# A minibinder against a Bacillaceae DUF370 domain-containing protein

Target sequence: MYVHAGEDMMIRSNEIIAILERETVEYSQEIQKFLQHKEDLIINLSNGDFKSLIITQPHIYFSPIASSTLKKRLLDMKDHELMI

Starting binder, 93 residues: GLEPIPDLAARLVAERGAEQGIAPDNLRVEPGPPNGVQLSRREPGGRLVPAIRLNRGAEPALRAILPTLVDAFLDNFLALDERHRRIMERARQ

Here is the predicted structure of the unmutated complex.
């Protein structure tokens, strides 16, 4: 299952580790240090006005899509898979 | 077995939040359907707002970085709380 994360990028939902709000990224030295160690894995899908950070295995995406929108897209996908 | 992710996240938030002097009412860890966990923090207006959404479906990778994400979450609260206190201090002058 894939979720649209901006531009033409589709991300496998089972590879998503976490989604961070923009404000969390902007006001956390811990996340800035984490990103410094991962610079070669960053894919920027925004034009500098990102709304969320999507941490996956292996890439980290700066996404123009709001975290709440991504959550809703993931919930819609899970509803179609829930039958156990 | 391993401690479930929602329990581990809640324990780390509570323990590390207390170490930083953060009142527990300012932080919330909630399970989210179907496989999510949401970390929320209180903003200066008193509303709890989401900061980080965790995906339990990626459990081994999530478990490896969860302490870093919790620290980022707490650091975000402390930075915004400090900014708010500075704004309120200036308003009294």
């Amino acid at each position: 299952m894939y979720v649209h994360a901006g531009e033409d990028m589709m991300i496998r939902s089972n590879e998503i580790i976490a989604i961070l709000e923009r404000e969390t990224v902007e006001y956390s030295q811990e996340i800035q240090k984490f990103l410094q160690h991962k610079e070669d894995l960053i894919i920027n899908l925004s034009n500098g006005d990102f709304k969320s950070l999507i941490i996956t295995q292996p890439h980290i995406y700066f996404s123009p899509i709001a975290s709440s929108t991504l959550k809703k897209r993931l919930l819609d996908m899970k509803d179609h898979e829930l039958m156990i | 077995g391993l401690e479930p992710i929602p329990d581990l996240a809640a324990r780390l938030v509570a323990e590390r939040g207390a170490e930083q002097g953060i009142a527990p009412d300012n932080l919330r860890v909630e399970p989210g359907p179907p496989n999510g966990v949401q970390l929320s923090r209180r903003e200066p207006g008193g509303r709890l707002v989401p900061a980080i959404r965790l995906n339990r479906g990626a459990e081994p990778a999530l478990r490896a970085i969860l302490p870093t994400l919790v620290d980022a979450f707490l650091d975000n609260f402390l930075a915004l709380d400090e900014r708010h206190r500075r704004i309120m201090e200036r308003a009294r002058q």

The site centred on a target strand running from Ile17 to Glu21, which paired through backbone hydrogen bonds with the binder's third strand. The binder's second helix lay alongside, covering target Ile17, Ile31 and Phe34 and continuing past Thr24 and Tyr27. Target Glu21 and Glu23 formed an acidic patch at one end of the pairing, while target Lys71 lay against its flank.

All structures and changes in binding described here were computed, not measured. Each candidate was made from the best design so far, called the working design, and compared with it.

## The helix face, paired strand and nearby loop

The first candidate, Leu62→Phe with Asn76→Ser, showed essentially unchanged predicted binding. Phenylalanine rested against target Ile17 as leucine had. Serine stayed in contact with target Thr24 but lacked the asparagine's hydrogen bond to the backbone of target Glu23. Both mutations seemed tolerated, although opposing effects could have cancelled, and neither was kept.

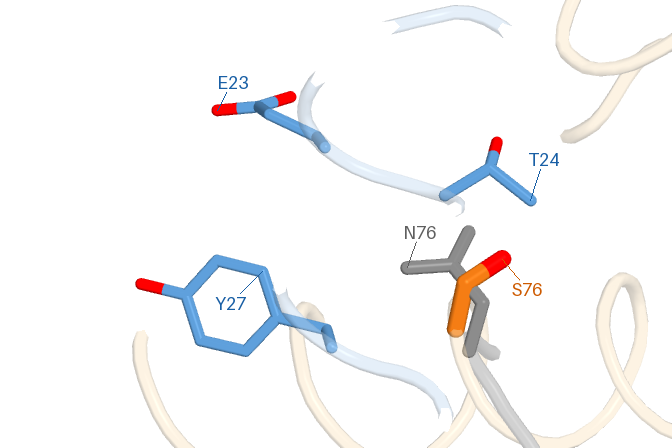
Asn76→Ser beside target Glu23, Thr24 and Tyr27, with the old side chain gray, the new one orange and target residues blue. Dashes in these pictures mark polar contacts in a single prediction; only those that persist from model to model count as bonds in the text.

The binder bearing Arg53→Pro and Ala72→Ile was predicted to bind worse than the working design and was set aside. Arg53 had made a backbone hydrogen bond with target Ile19, a salt bridge to Glu21 and a hydrogen bond to Ser67. Proline made none of these, and binder Ala51 lost its own backbone pairing. Ile72 touched target Glu30 as well as Ile31 but lost a backbone bond to Ser28. Proline has no amide hydrogen to donate, so disrupted strand pairing was the likely cause, though the mutations were not separated.

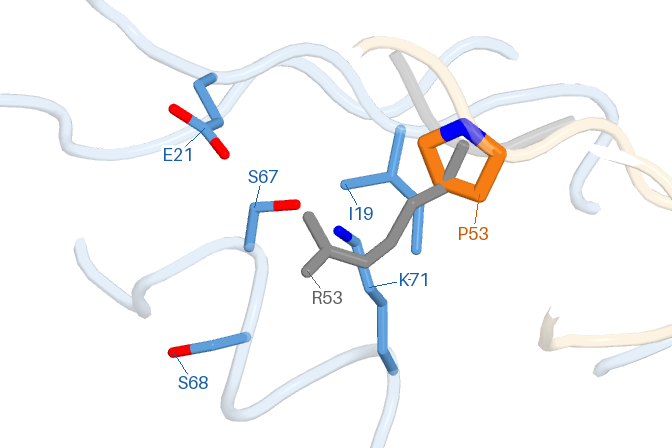
Arg53→Pro with target Ile19, Glu21, Ser67 and Lys71.

Introducing Asn35→Tyr left modelled binding about where it was, and the starting design stayed. Either side chain only grazed target Lys78 from this binder loop. Neighbouring Pro34 gained contacts with target Leu74, Leu75 and Lys78, while some polar contacts elsewhere disappeared. The ring itself apparently found little surface to cover.

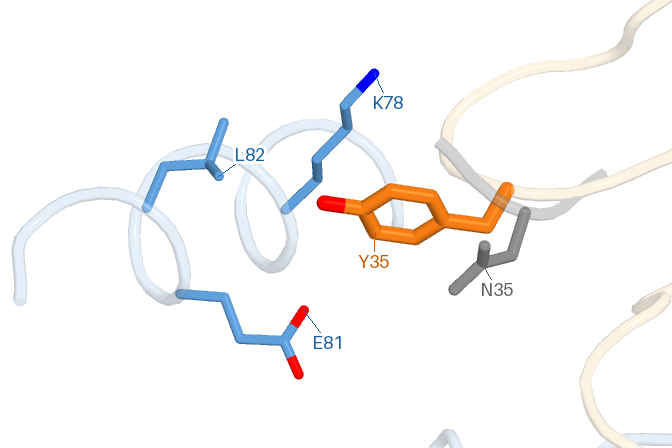
Asn35→Tyr with target Lys78, Glu81 and Leu82.

With Ala51→Lys in place, the binder was expected to bind better, and this became the working design. Lysine kept the backbone pairing with target Glu21 and added salt bridges to both Glu21 and Glu23, although a backbone bond to Thr24 was lost. Binder Arg41 and Arg53 gave up their own bridges to those glutamates. A single positive side chain anchored on the paired strand seemed to serve the acidic patch better.

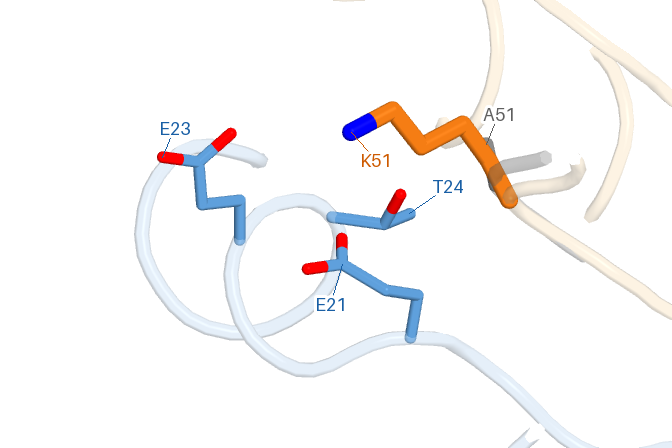
Ala51→Lys with target Glu21, Glu23 and Thr24.

The Asn76→Ala candidate showed improved predicted binding and was carried forward with Lys51. In the working design, the asparagine had been hydrogen-bonded to the backbone of target Tyr27; alanine instead nestled against target Thr24 and Tyr27. Alanine favours helices and has no polar side chain to strip of water, which may have helped the helix settle on this surface.

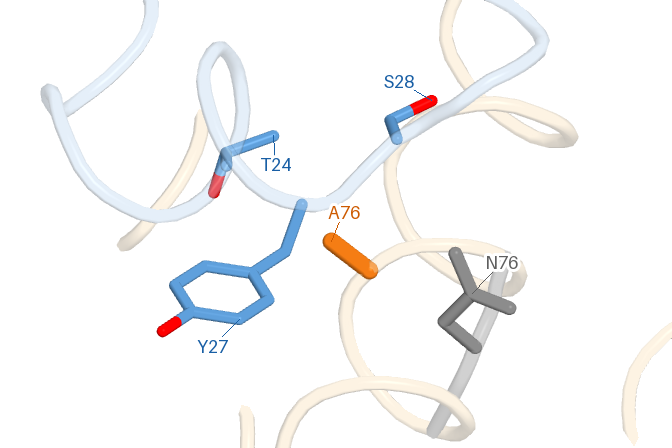
Asn76→Ala, with the old binder laid onto the new pose, beside target Thr24, Tyr27 and Ser28.

## The margins of the site

The binder bearing Leu54→Tyr and Phe73→His held the target less well in the prediction, so both were dropped. Before and after, position 54 merely brushed target Ile17, and position 73 target Thr24. Hydrogen bonds to target Ser13 and Ser28 were lost elsewhere, but the direct contacts explained little. The more polar replacements may have disturbed the binder's own core.

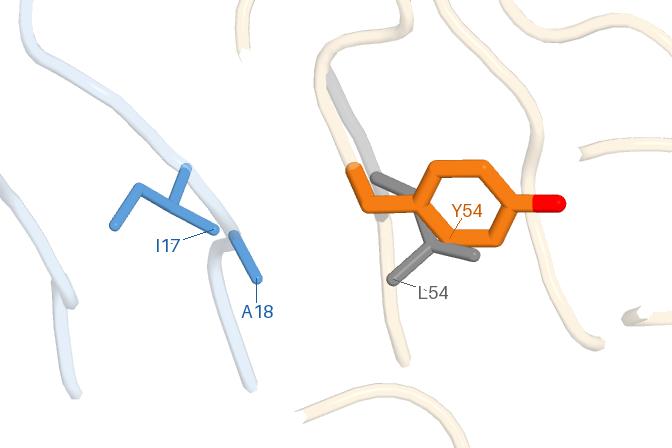
Leu54→Tyr with target Ile17 and Ala18.

Introducing Ala58→Leu lowered predicted binding. Alanine, in the loop before the binder's second helix, sat against target Ile17, and leucine extended to target Asn14 and Glu15 as well. Those added neighbours were polar, so covering them with a bulky hydrocarbon may have cost more than it returned. Alanine stayed.

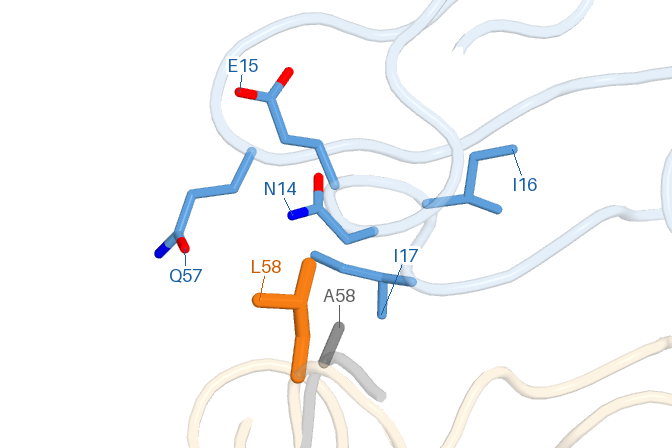
Ala58→Leu with target Asn14, Glu15 and Ile17.

With Arg83→Ile in place, the binder was expected to bind about the same, and arginine was retained. Both residues leaned on target Tyr27 from the binder's second helix, but only arginine hydrogen-bonded to it. Nothing else shifted, suggesting that this bond contributed little or that the nonpolar contact made up for it.

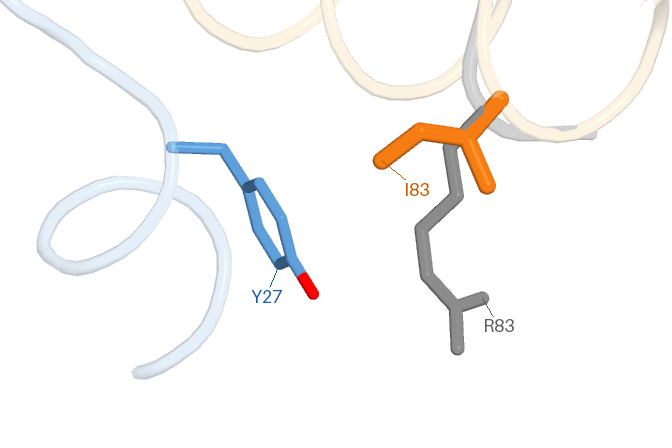
Arg83→Ile beside target Tyr27.

The Arg53→Tyr candidate showed little change in computed binding and was not kept. Tyrosine preserved the backbone bond to target Ile19 and lay against Ile19 and Lys71. It removed a positive charge from beside that lysine, which now hydrogen-bonded to binder Gln38, but it sacrificed the bond to target Ser67. The gains and losses appeared to balance.

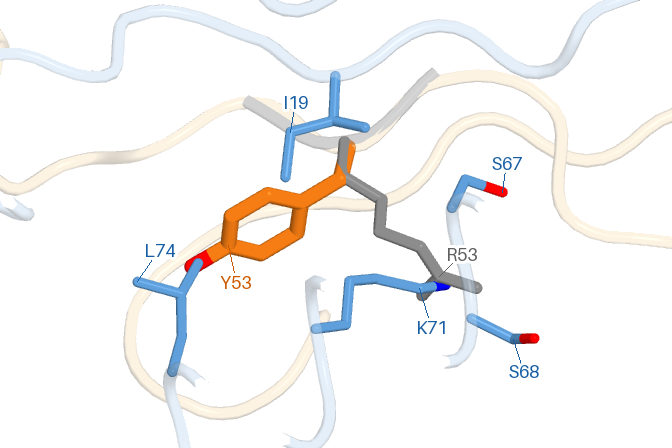
Arg53→Tyr with target Ile19, Ser67 and Lys71.

## Along the second helix and the loop before it

The binder bearing Leu62→Ile was predicted to bind worse than the working design, so leucine remained. It had rested on target Ile17, which isoleucine scarcely reached, and binder Ile65 also lost Ile17 while gaining target Phe34. Since phenylalanine had kept this contact in the first candidate, the trouble probably lay in isoleucine's shape, which branches close to the backbone and suits a helix less well.

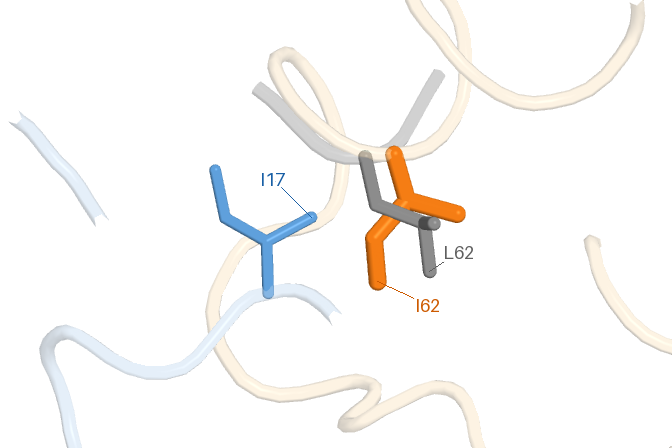
Leu62→Ile beside target Ile17.

Introducing Leu69→Met and Ala76→Asp together reduced modelled binding, and neither was kept. Methionine made fuller contact with target Leu20 and Ile55 than leucine had. Aspartate hydrogen-bonded to target Thr24 but lost alanine's contact with Tyr27. Partly burying a carboxylate near target Glu23 could have outweighed the new interactions, though methionine may have shared the blame.

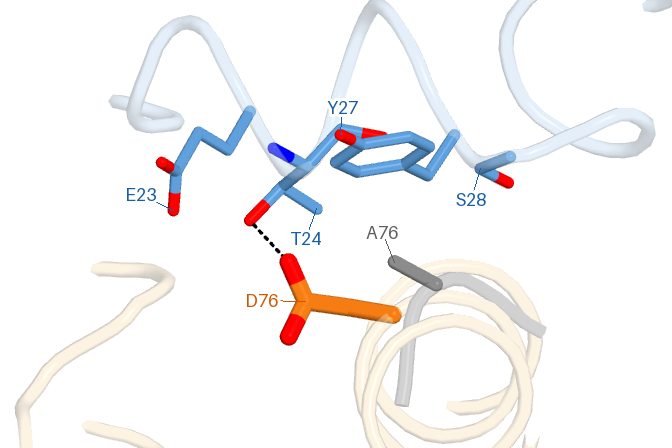
Ala76→Asp with target Glu23, Thr24 and Tyr27.

With Ala76→Phe in place, the binder was expected to bind more weakly, and alanine again stayed. The ring kept the contacts with target Thr24 and Tyr27 and added Glu23, while distant binder Asn55 lost side contact with target Ile17. A large residue here may have wedged the helix into a less favourable position, consistent with the earlier preference for alanine.

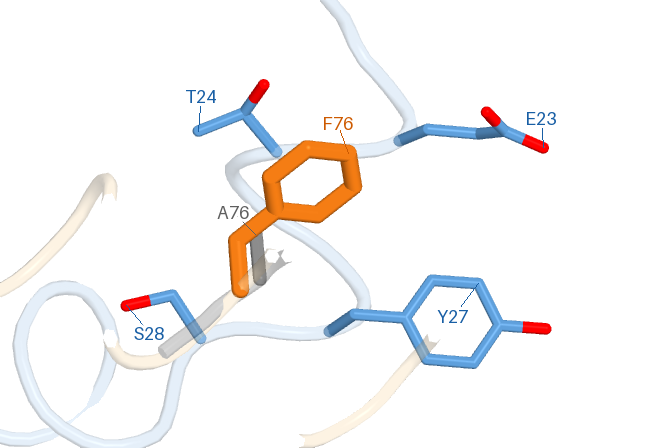
Ala76→Phe with target Glu23, Thr24 and Tyr27.

The Ala58→Gly candidate showed reduced predicted binding and was discarded. Without its methyl group, the residue lost target Ile17 and only skimmed Ile16; glycine may also have loosened the loop. Taken with the leucine result, this suggested a space suited to about one methyl group.

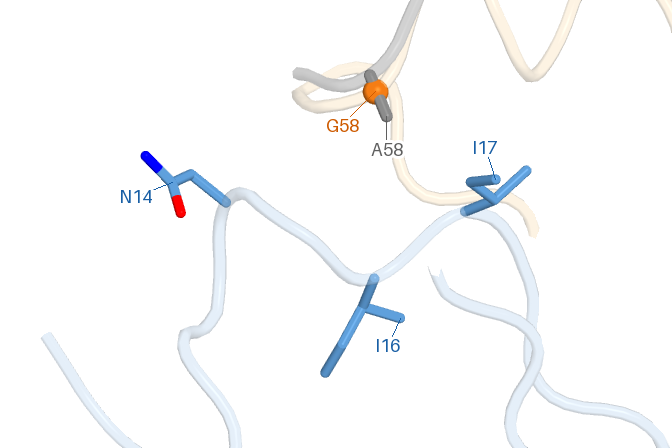
Ala58→Gly with target Asn14, Ile16 and Ile17.

## Hydrophobic surfaces around the paired strands

The binder bearing Arg53→Phe was predicted to bind about as well as the working design, which stayed unchanged. Like tyrosine, phenylalanine kept the backbone bond to target Ile19, covered Ile19 and Lys71, and lost the bond to Ser67. The matching outcomes implied that the tyrosine hydroxyl had mattered little and that arginine's charge was dispensable.

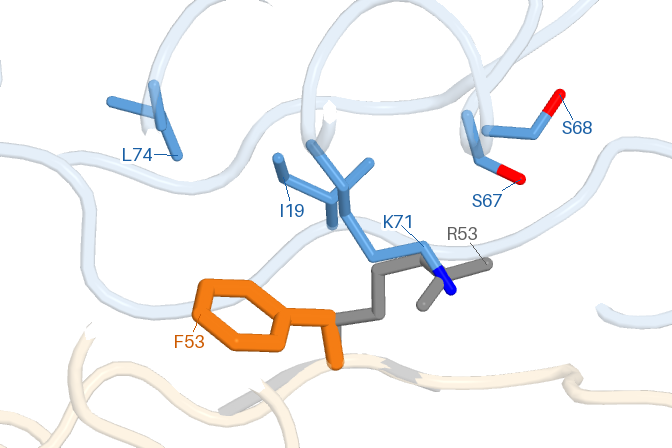
Arg53→Phe with target Ile19, Ser67 and Lys71.

Introducing Ile65→Gly lowered computed binding, and isoleucine was retained. It had spanned target Ile17 and Ile55, whereas glycine made no lasting contact, and binder Thr68 also came away from target Phe34. The mutation probably both opened a gap in the hydrophobic interface and destabilised the helix.

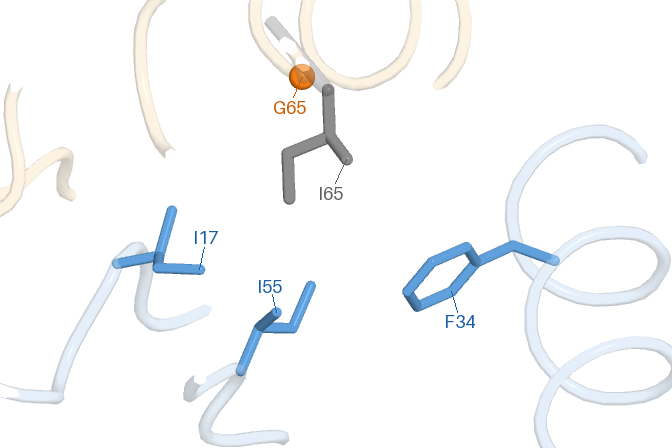
Ile65→Gly with target Ile17, Phe34 and Ile55.

With Gly32→Ile and Arg53→Leu in place, the binder was expected to bind better, and both entered the working design. Ile32 reached target Leu75 from the binder's first strand, where glycine had made no stable contact. Leu53 kept the backbone pairing, shed arginine's charge and its bond to target Ser67, and touched target Ile19, Lys71 and Leu75. The two seemed to form a shared hydrophobic patch as binder Pro33 and Pro34 gave up some contacts. Neither mutation was tried alone, so the credit belonged to the pair.

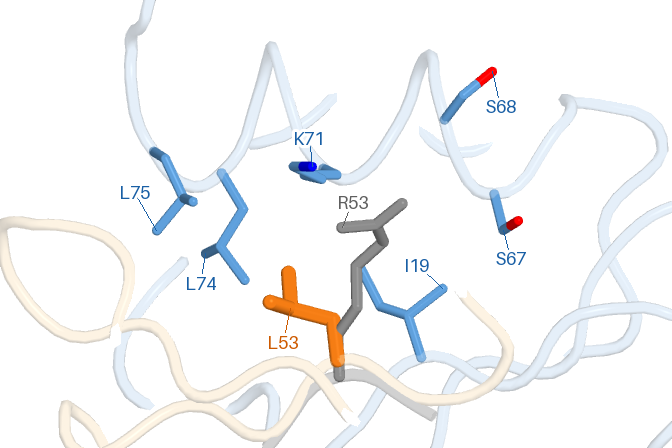
Arg53→Leu with target Ile19, Lys71 and Leu75.

The candidate combining Ile52→Val and Leu54→Val showed greatly reduced predicted binding and was rejected. Val52 still met target Leu20 but no longer reached Thr24, while position 54 remained at the fringe of target Ile17 and Ala18. Binder Ile32 and Pro34 lost target Leu75, and binder Ala58 lost target Ile17. Trimming both strand residues may have altered how the whole binder sat, but the local contacts did not fully explain so large a drop or show which mutation drove it.

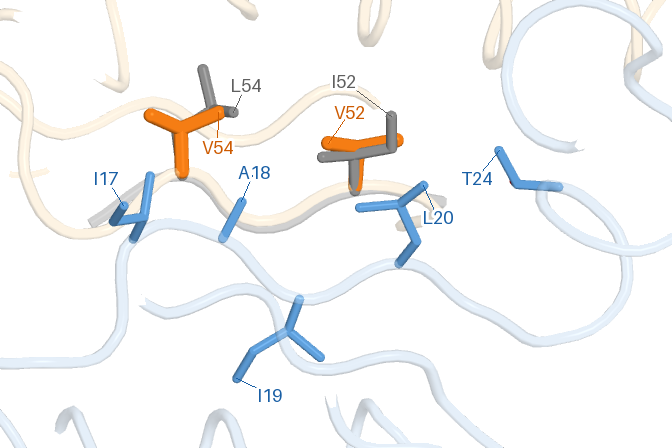
Ile52→Val and Leu54→Val with target Ile17, Ala18, Leu20 and Thr24.

## The interface as a whole

The best design carried Gly32→Ile, Ala51→Lys, Arg53→Leu and Asn76→Ala. It was predicted to bind far better than the start, and its interface was modelled with confidence.

Final sequence: GLEPIPDLAARLVAERGAEQGIAPDNLRVEPIPPNGVQLSRREPGGRLVPKILLNRGAEPALRAILPTLVDAFLDAFLALDERHRRIMERARQ

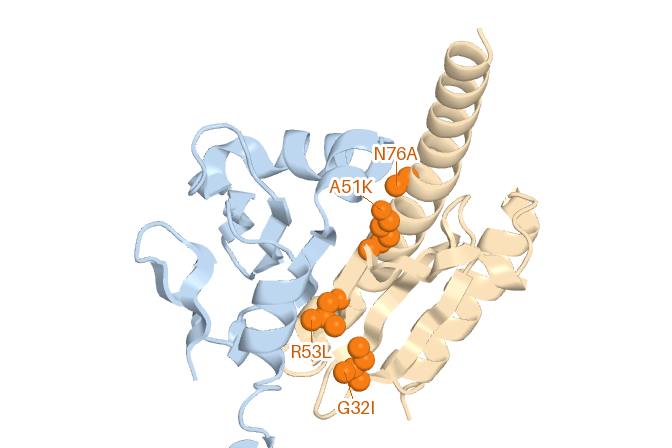
The whole final complex, with the target pale blue, the binder pale orange and side chains that differ from the start as orange spheres.

The predictions favoured a binder whose backbone at positions 51, 53 and 55 paired with target Glu21, Ile19 and Ile17. On that strand, they favoured lysine at 51 for the acidic patch and retention of Ile52 and Leu54. Binder position 53 accepted arginine or an aromatic ring, but did best as leucine alongside Ile32, both reaching target Leu75.

Over target Ile17, the preferred binder residues were alanine at 58 and larger hydrophobic side chains at 62 and 65. Against target Thr24 and Tyr27, a small nonpolar residue at binder position 76 did best, while position 83 took arginine or isoleucine equally well.

The predictions argued against glycine at binder positions 58 or 65, bulk at 58 or 76, and isoleucine at 62. On the weaker evidence of paired mutations, they also disfavoured proline at 53, aspartate at 76, more polar residues at 54 and 73, and shortening 52 and 54 together.